# Design review: a nanobody against a DUF493 family protein

The nanobody covers a mixed surface on a DUF493 family protein from Apibacter muscae: one side of a helix, a stretch of strands and loops bearing lysine and arginine, and a C-terminal segment rich in nonpolar residues. All structures and effects on binding described here are computed estimates that await experimental testing.

Target sequence: MSNNEINSKDINNKNSEEFYDKLKIQLDESNTLPGKYMFKFIVPTESSKIAKIQKIFEFASPTFSMRDSKNNKYTSISVNIYAVDSTSIINYYKEVSLIEGVMML

Starting nanobody: QVQLQESGGGLVQAGESLRLSCAASGGTFDLRAMGWFRQAPGKEREFVASIGVINGSTYAMDFVKGRFTISRDNSKNTLYLQMNSLKPEDTAVYYCAALNMQSAGLDSGGFAYWGQGTQVTVSS

Numbering is sequential along each chain, without an antibody scheme. Residues belong to the nanobody unless marked as the target's. Each round modifies the current lead, initially the starting design, and is compared with it.

## Round 1: Gly54

The mutation is glycine in place of Ile54, a CDR2 residue that rests against target Phe19, Met104 and Leu105 and hydrogen-bonds through its backbone to target Ser16. The calculation strongly disfavors it. No reliable binding mode emerges, probably because glycine empties a hydrophobic site and loosens the loop.

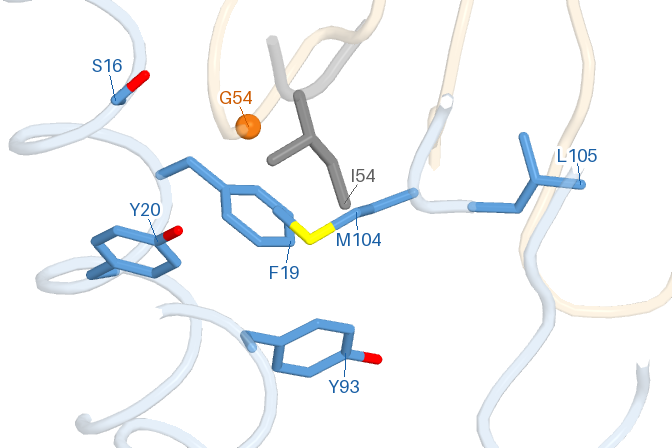
Glycine in place of Ile54 near target Phe19, Met104 and Leu105, with the old side chain gray, the new residue orange and target residues blue. Each close-up shows one of several predicted models, with close polar atoms joined by dashes; only those that persist from model to model count as bonds in the text.

## Round 2: Asn30, His59, Val107

This round puts asparagine in place of Asp30, histidine in place of Tyr59 and valine in place of Asp107. Asp30 in CDR1 has no stable partner. Tyr59 in CDR2 lies against target Ile42, Val43, Pro44 and Met103, hydrogen-bonding to the target backbone at Ile42 and Gly101. Asp107 in CDR3 forms a salt bridge with target Arg67.

The variant is a far poorer predicted binder and cannot be placed with confidence. The smaller ring and the lost charge are both plausible causes.

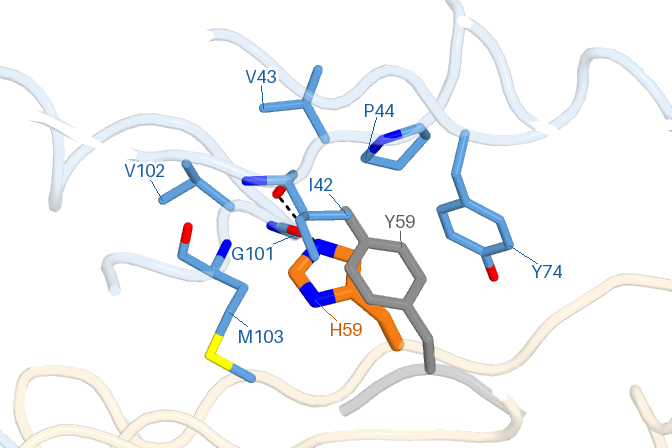
Histidine in place of Tyr59 near target Ile42, Pro44 and Met103.

## Round 3: Ala57

Alanine goes in place of Ser57, which contacts target Met103 from CDR2 and hydrogen-bonds to the backbone of target Val102. The mutation is predicted to be beneficial and enters the current lead. Ala57 keeps the methionine contact without the hydrogen bond, and framework Asn74 now meets target Asn15. The hydroxyl's bond may not have repaid the cost of shedding water beside a nonpolar side chain.

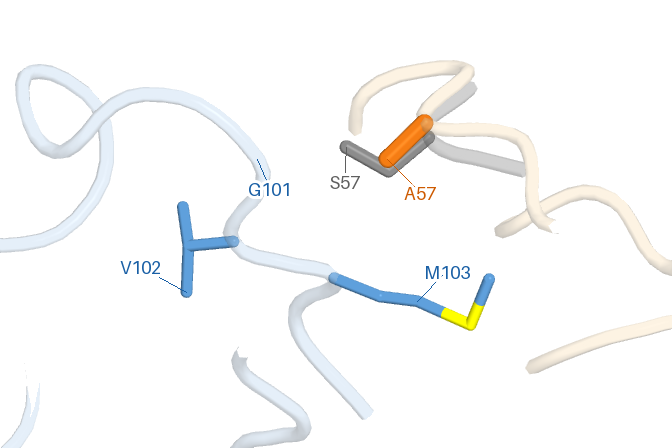
Alanine in place of Ser57 beside target Val102 and Met103.

## Round 4: Ser29, Lys56, Glu59

The variant has serine in place of Phe29, lysine in place of Gly56 and glutamate in place of Tyr59. Phe29 in CDR1 leans on target Phe19 and Lys22. In this comparison, Gly56 only grazes target Asn12, and Tyr59 target Tyr74.

The set is predicted to be highly deleterious. The nanobody shifts, Ser29 and Lys56 find no lasting partners, and Glu59 merely skims the surface. Removing two aromatic rings likely costs more than the rearranged contacts return.

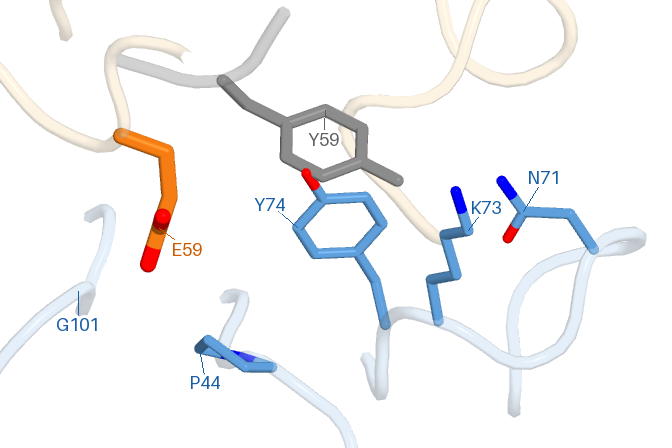
Glutamate in place of Tyr59 near target Pro44, Tyr74 and Gly101.

## Round 5: Asn52, Gly103, Pro106

Here asparagine stands in place of Gly52, glycine in place of Ser103 and proline in place of Leu106. Gly52 in CDR2 brushes target Met103. In CDR3, the Ser103 backbone bonds to target Lys40, while Leu106 nestles among target Ile42, Tyr74 and Met103, its backbone bonding to that tyrosine.

The calculation heavily disfavors the combination, and no convincing complex forms. Proline lacks leucine's reach and backbone NH, which could explain this, although the other mutations may contribute.

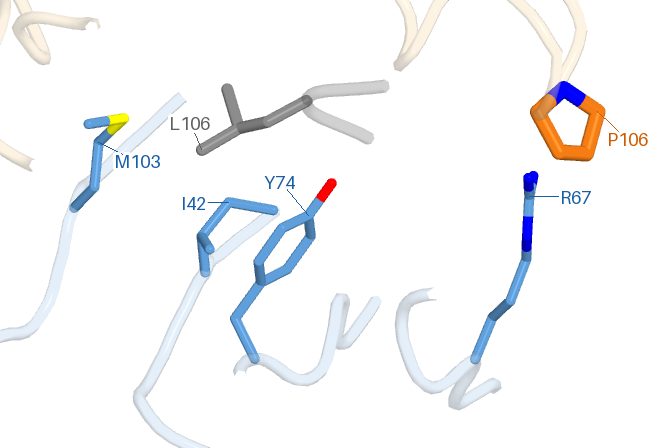
Proline in place of Leu106, overlaid on the earlier pose near target Ile42, Tyr74 and Met103.

## Round 6: Asp55, Ser57, Ser104

The mutations are aspartate in place of Asn55, serine in place of Ala57 and serine in place of Ala104. Asn55 in CDR2 bonds to the backbone of target Val102 and touches target Met104. Ala57 meets target Met103, and the Ala104 backbone bonds to target Ser76.

The result is a much poorer predicted binder with no settled orientation. Aspartate cannot donate asparagine's hydrogen bond, and Ser57 reverses round 3, so several losses may add up.

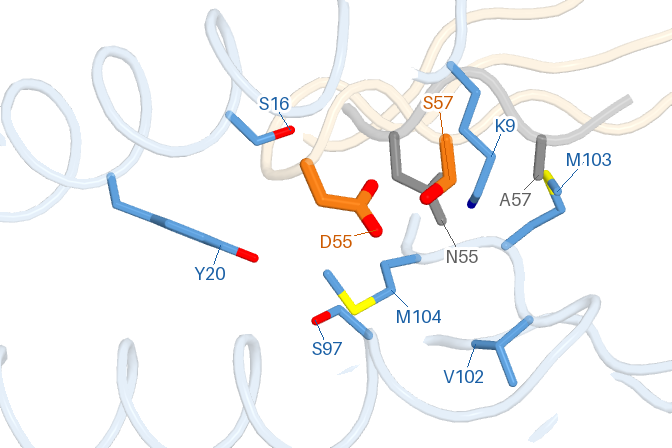
Aspartate in place of Asn55 and serine in place of Ala57 near target Val102, Met103 and Met104.

## Round 7: Glu102, Asp104, Thr105

CDR3 receives glutamate in place of Gln102, aspartate in place of Ala104 and threonine in place of Gly105. Gln102 lightly touches target Lys40, Ala104 has its backbone bond to target Ser76, and Gly105 grazes target Ile42 and Tyr74.

The calculation favors this variant, which becomes the current lead. Asp104 keeps the backbone bond and adds a salt bridge to target Arg67. Target Lys40 now bonds to the backbones of Met101 and Glu102 instead of Ser103, while Thr105 makes only glancing contacts. Acidic residues probably suit this basic patch, though no mutation is tested alone.

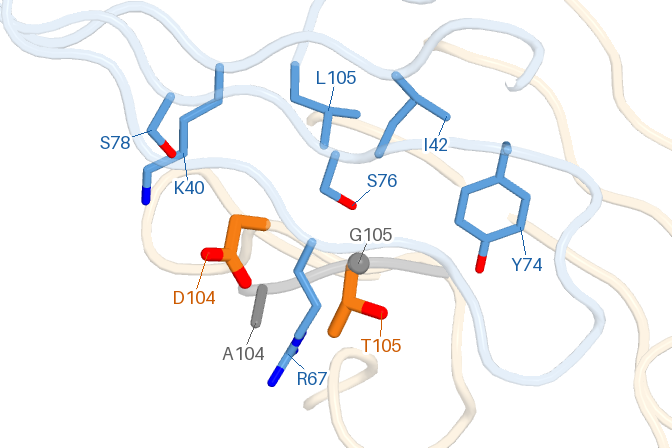
Aspartate in place of Ala104 and threonine in place of Gly105 near target Arg67, Tyr74 and Ser76.

## Round 8: Glu107

Glutamate goes in place of Asp107, which now lies against target Lys70 and hydrogen-bonds to target Tyr74. The mutation is predicted to be neutral and is not kept. Glu107 trades the side-chain bond to that tyrosine for one to the backbone of target Lys70, apparently an even exchange.

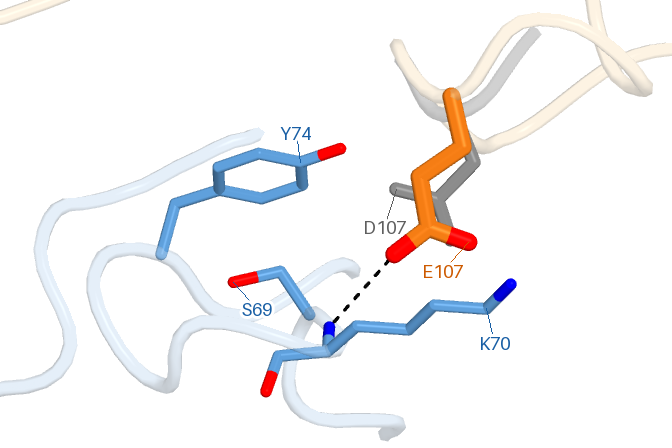
Glutamate in place of Asp107 beside target Lys70 and Tyr74.

## Round 9: Phe52, Met54, Arg58

CDR2 takes phenylalanine in place of Gly52, methionine in place of Ile54 and arginine in place of Thr58. Gly52 and Thr58 skim target Met103, while Ile54 occupies the hydrophobic site by target Phe19. The predicted effect is severely deleterious, leaving no dependable pose. A ring at position 52 may crowd the loop, and methionine may fit less snugly than branched isoleucine.

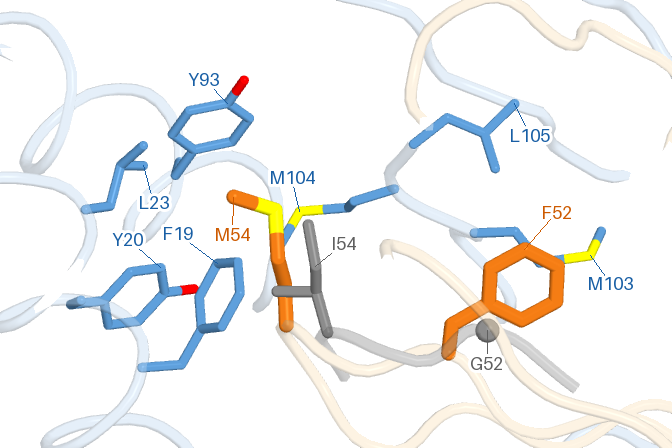
Methionine in place of Ile54 and phenylalanine in place of Gly52 near target Phe19 and Met103.

## Round 10: Ser104, Ile106, Arg107

This variant carries serine in place of Asp104, isoleucine in place of Leu106 and arginine in place of Asp107. The aspartates engage target Arg67 and Lys70, respectively, and Leu106 contacts target Ile42, Tyr74 and Met103. It is a far poorer predicted binder whose placement is uncertain. Removing two acids and adding a positive charge plausibly repels the basic patch.

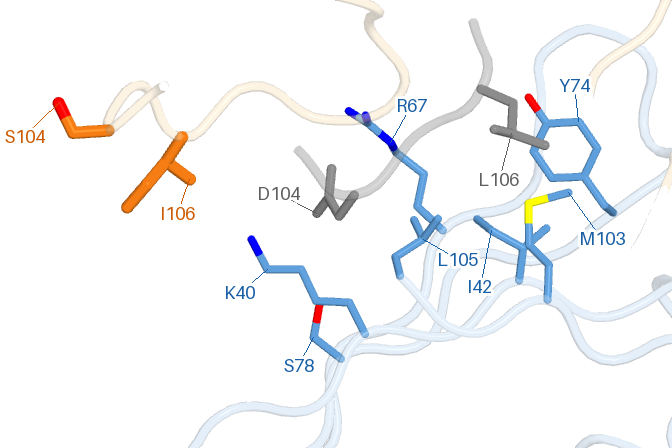
Serine in place of Asp104 and isoleucine in place of Leu106, overlaid on the earlier pose near target Arg67 and Tyr74.

## Round 11: Leu50, Tyr101, Leu105

The round puts leucine in place of Ser50, tyrosine in place of Met101 and leucine in place of Thr105. Ser50 in CDR2 just reaches target Met103, the Met101 backbone bonds to target Lys40, and Thr105 brushes target Tyr74 and Ser76.

The calculation strongly disfavors the set. Leu50 settles against target Met103 and Tyr101 bonds to the backbone of target Met38, but Asp104, Leu106 and Asp107 each lose a contact. The added bulk seems to displace CDR3.

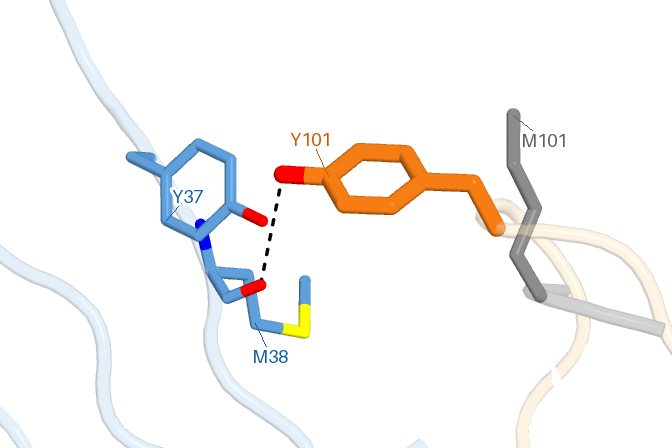
Tyrosine in place of Met101 beside target Tyr37 and Met38.

## Round 12: Ala52, Phe54, Pro106

The mutations are alanine in place of Gly52, phenylalanine in place of Ile54 and proline in place of Leu106. Gly52 and Leu106 border target Met103, and Ile54 meets target Phe19, Met104 and Leu105. Together they are predicted to be highly deleterious, and no credible binding mode remains. Reshaping two hydrophobic anchors at once is the likely cause.

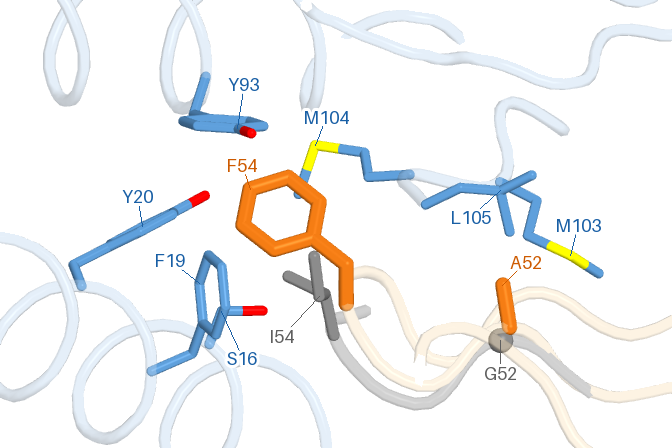
Phenylalanine in place of Ile54 and alanine in place of Gly52, overlaid on the earlier pose near target Phe19 and Met103.

## Round 13: Lys52, Ser55, Leu59

CDR2 receives lysine in place of Gly52, serine in place of Asn55 and leucine in place of Tyr59. Gly52 grazes target Met103. Asn55 bonds to the target backbone at Val102 and Met104, as Tyr59 does at target Ile42 and Gly101.

A much poorer predicted binder results, without a well-defined pose. Serine may be too short for these bonds, leucine has no hydroxyl, and lysine could bury a charge.

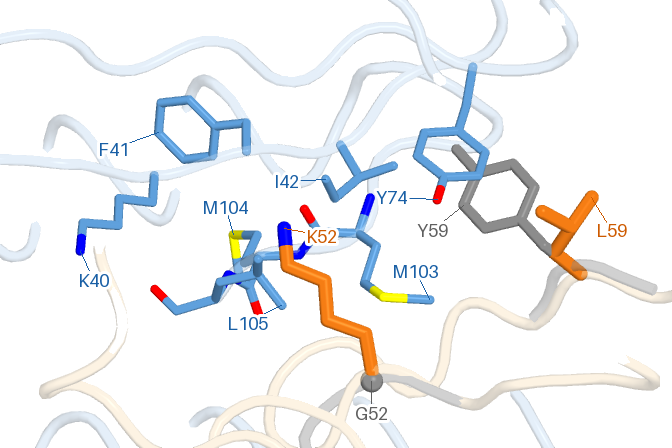
Leucine in place of Tyr59 and lysine in place of Gly52, overlaid on the earlier pose near target Ile42 and Met103.

## Round 14: Trp29, Glu107, Glu108

This round puts tryptophan in place of Phe29, glutamate in place of Asp107 and glutamate in place of Ser108. Phe29 touches target Phe19 and Lys22, Asp107 engages target Lys70 and Tyr74, and Ser108 has no consistent partner.

The combination is predicted to be beneficial and becomes the current lead. Trp29 extends the helix contact to target Gln26, Glu107 behaves as in round 8, and Glu108 stays unpaired. Since Glu107 alone is neutral, the larger ring is the likeliest contributor, though Glu108 could add long-range attraction.

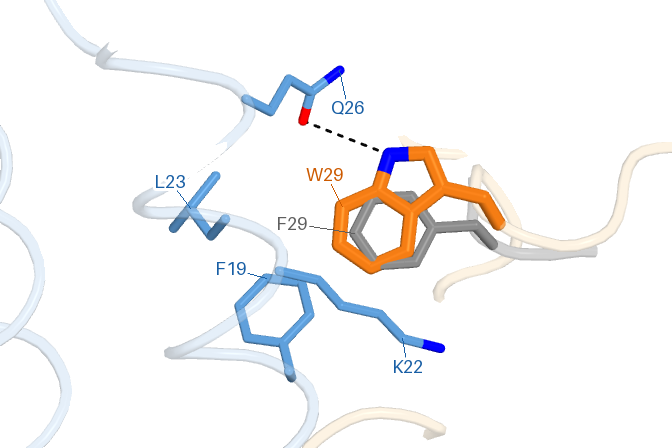
Tryptophan in place of Phe29 beside target Phe19, Lys22 and Gln26.

## Round 15: Tyr32, Met106, Gln107

The variant has tyrosine in place of Arg32, methionine in place of Leu106 and glutamine in place of Glu107. Arg32 in CDR1 lies against target Phe19 and Leu105, Leu106 against target Ile42, Tyr74 and Met103, and Glu107 against target Lys70.

It is heavily disfavored by the calculation, which yields no trustworthy complex. Altered packing and lost charge may both matter, but cannot be separated.

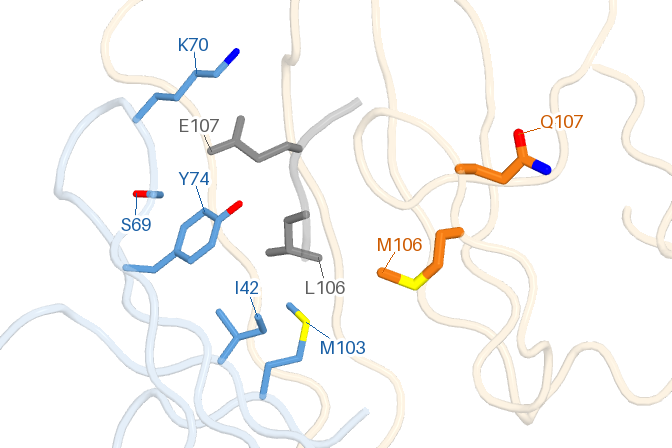
Methionine in place of Leu106 and glutamine in place of Glu107, overlaid on the earlier pose near target Lys70 and Tyr74.

## Round 16: Arg101, Glu104, Asp107

CDR3 takes arginine in place of Met101, glutamate in place of Asp104 and aspartate in place of Glu107. The old residues engage target Lys40, Arg67 and Lys70, respectively.

This is a poorer predicted binder. Those pairings survive, and Arg101 adds a bond to the backbone of target Met38, but Leu106 loses target Tyr74 and Tyr59 loses target Pro44. The changed acid lengths or the new positive charge may nudge these anchors away.

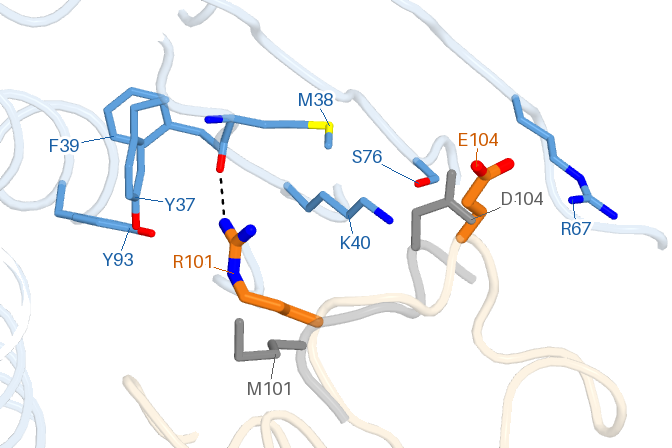
Glutamate in place of Asp104 and arginine in place of Met101 near target Met38, Lys40 and Arg67.

## Round 17: Asp55, Thr56, Phe59

The mutations are aspartate in place of Asn55, threonine in place of Gly56 and phenylalanine in place of Tyr59. Asn55 and Tyr59 hydrogen-bond to the target backbone, while Gly56 grazes target Asn12.

The set is predicted to be deleterious. Phe59 preserves the ring packing, Asp55 turns to target Asn15, and Thr56 makes only faint contacts. Neither position 55 nor 59 retains its bonds to the target backbone, which probably accounts for the decline.

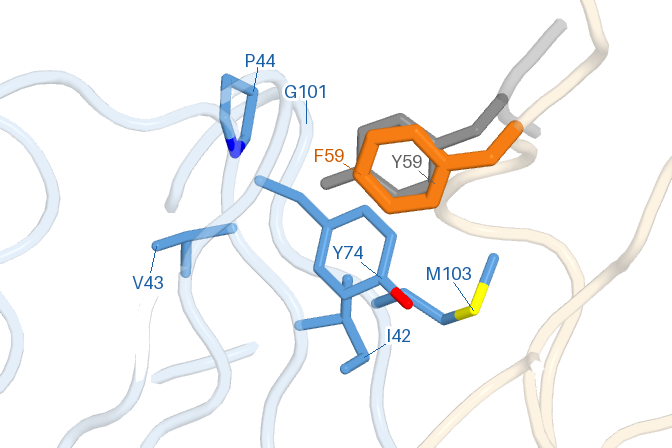
Phenylalanine in place of Tyr59 near target Ile42, Pro44 and Gly101.

## The resulting design and the target's preferences

The best design comes from round 14 and is a far better predicted binder than the start. It carries Trp29, Ala57, Glu102, Asp104, Thr105, Glu107 and Glu108, and its interface is modeled with confidence.

Final nanobody: QVQLQESGGGLVQAGESLRLSCAASGGTWDLRAMGWFRQAPGKEREFVASIGVINGATYAMDFVKGRFTISRDNSKNTLYLQMNSLKPEDTAVYYCAALNMESDTLEEGGFAYWGQGTQVTVSS

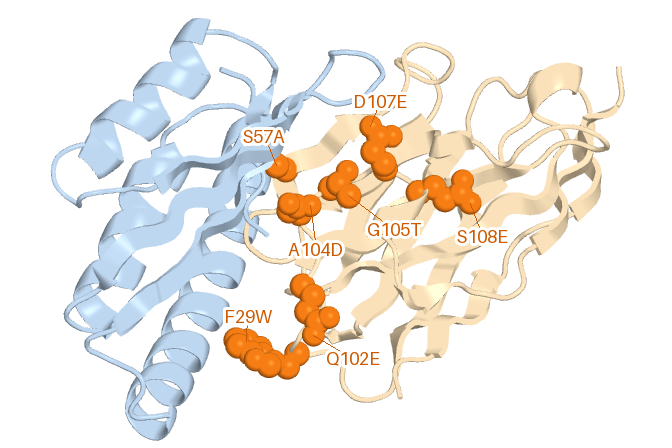
The final complex, with the target pale blue, the nanobody pale orange and side chains that differ from the start as orange spheres.

The predictions favor hydrophobic coverage of the target helix and C-terminal segment. A large aromatic at position 29 joins Arg32 and branched Ile54 around target Phe19, while small Ala57, Tyr59 and Leu106 surround target Met103. They also favor side-chain donors to the target backbone, supplied by Asn55 and Tyr59, and an acidic CDR3, with Asp104 at target Arg67 and either acid at position 107. Framework Asp62, never varied, pairs with target Lys73.

The calculations argue against removing the Ile54 side chain, enlarging Gly52, replacing Asn55, Tyr59 or Leu106, and making CDR3 more positive. Only positions 54, 57 and 107 are tested singly, so the other preferences are inferred from combined mutations and modeled contacts.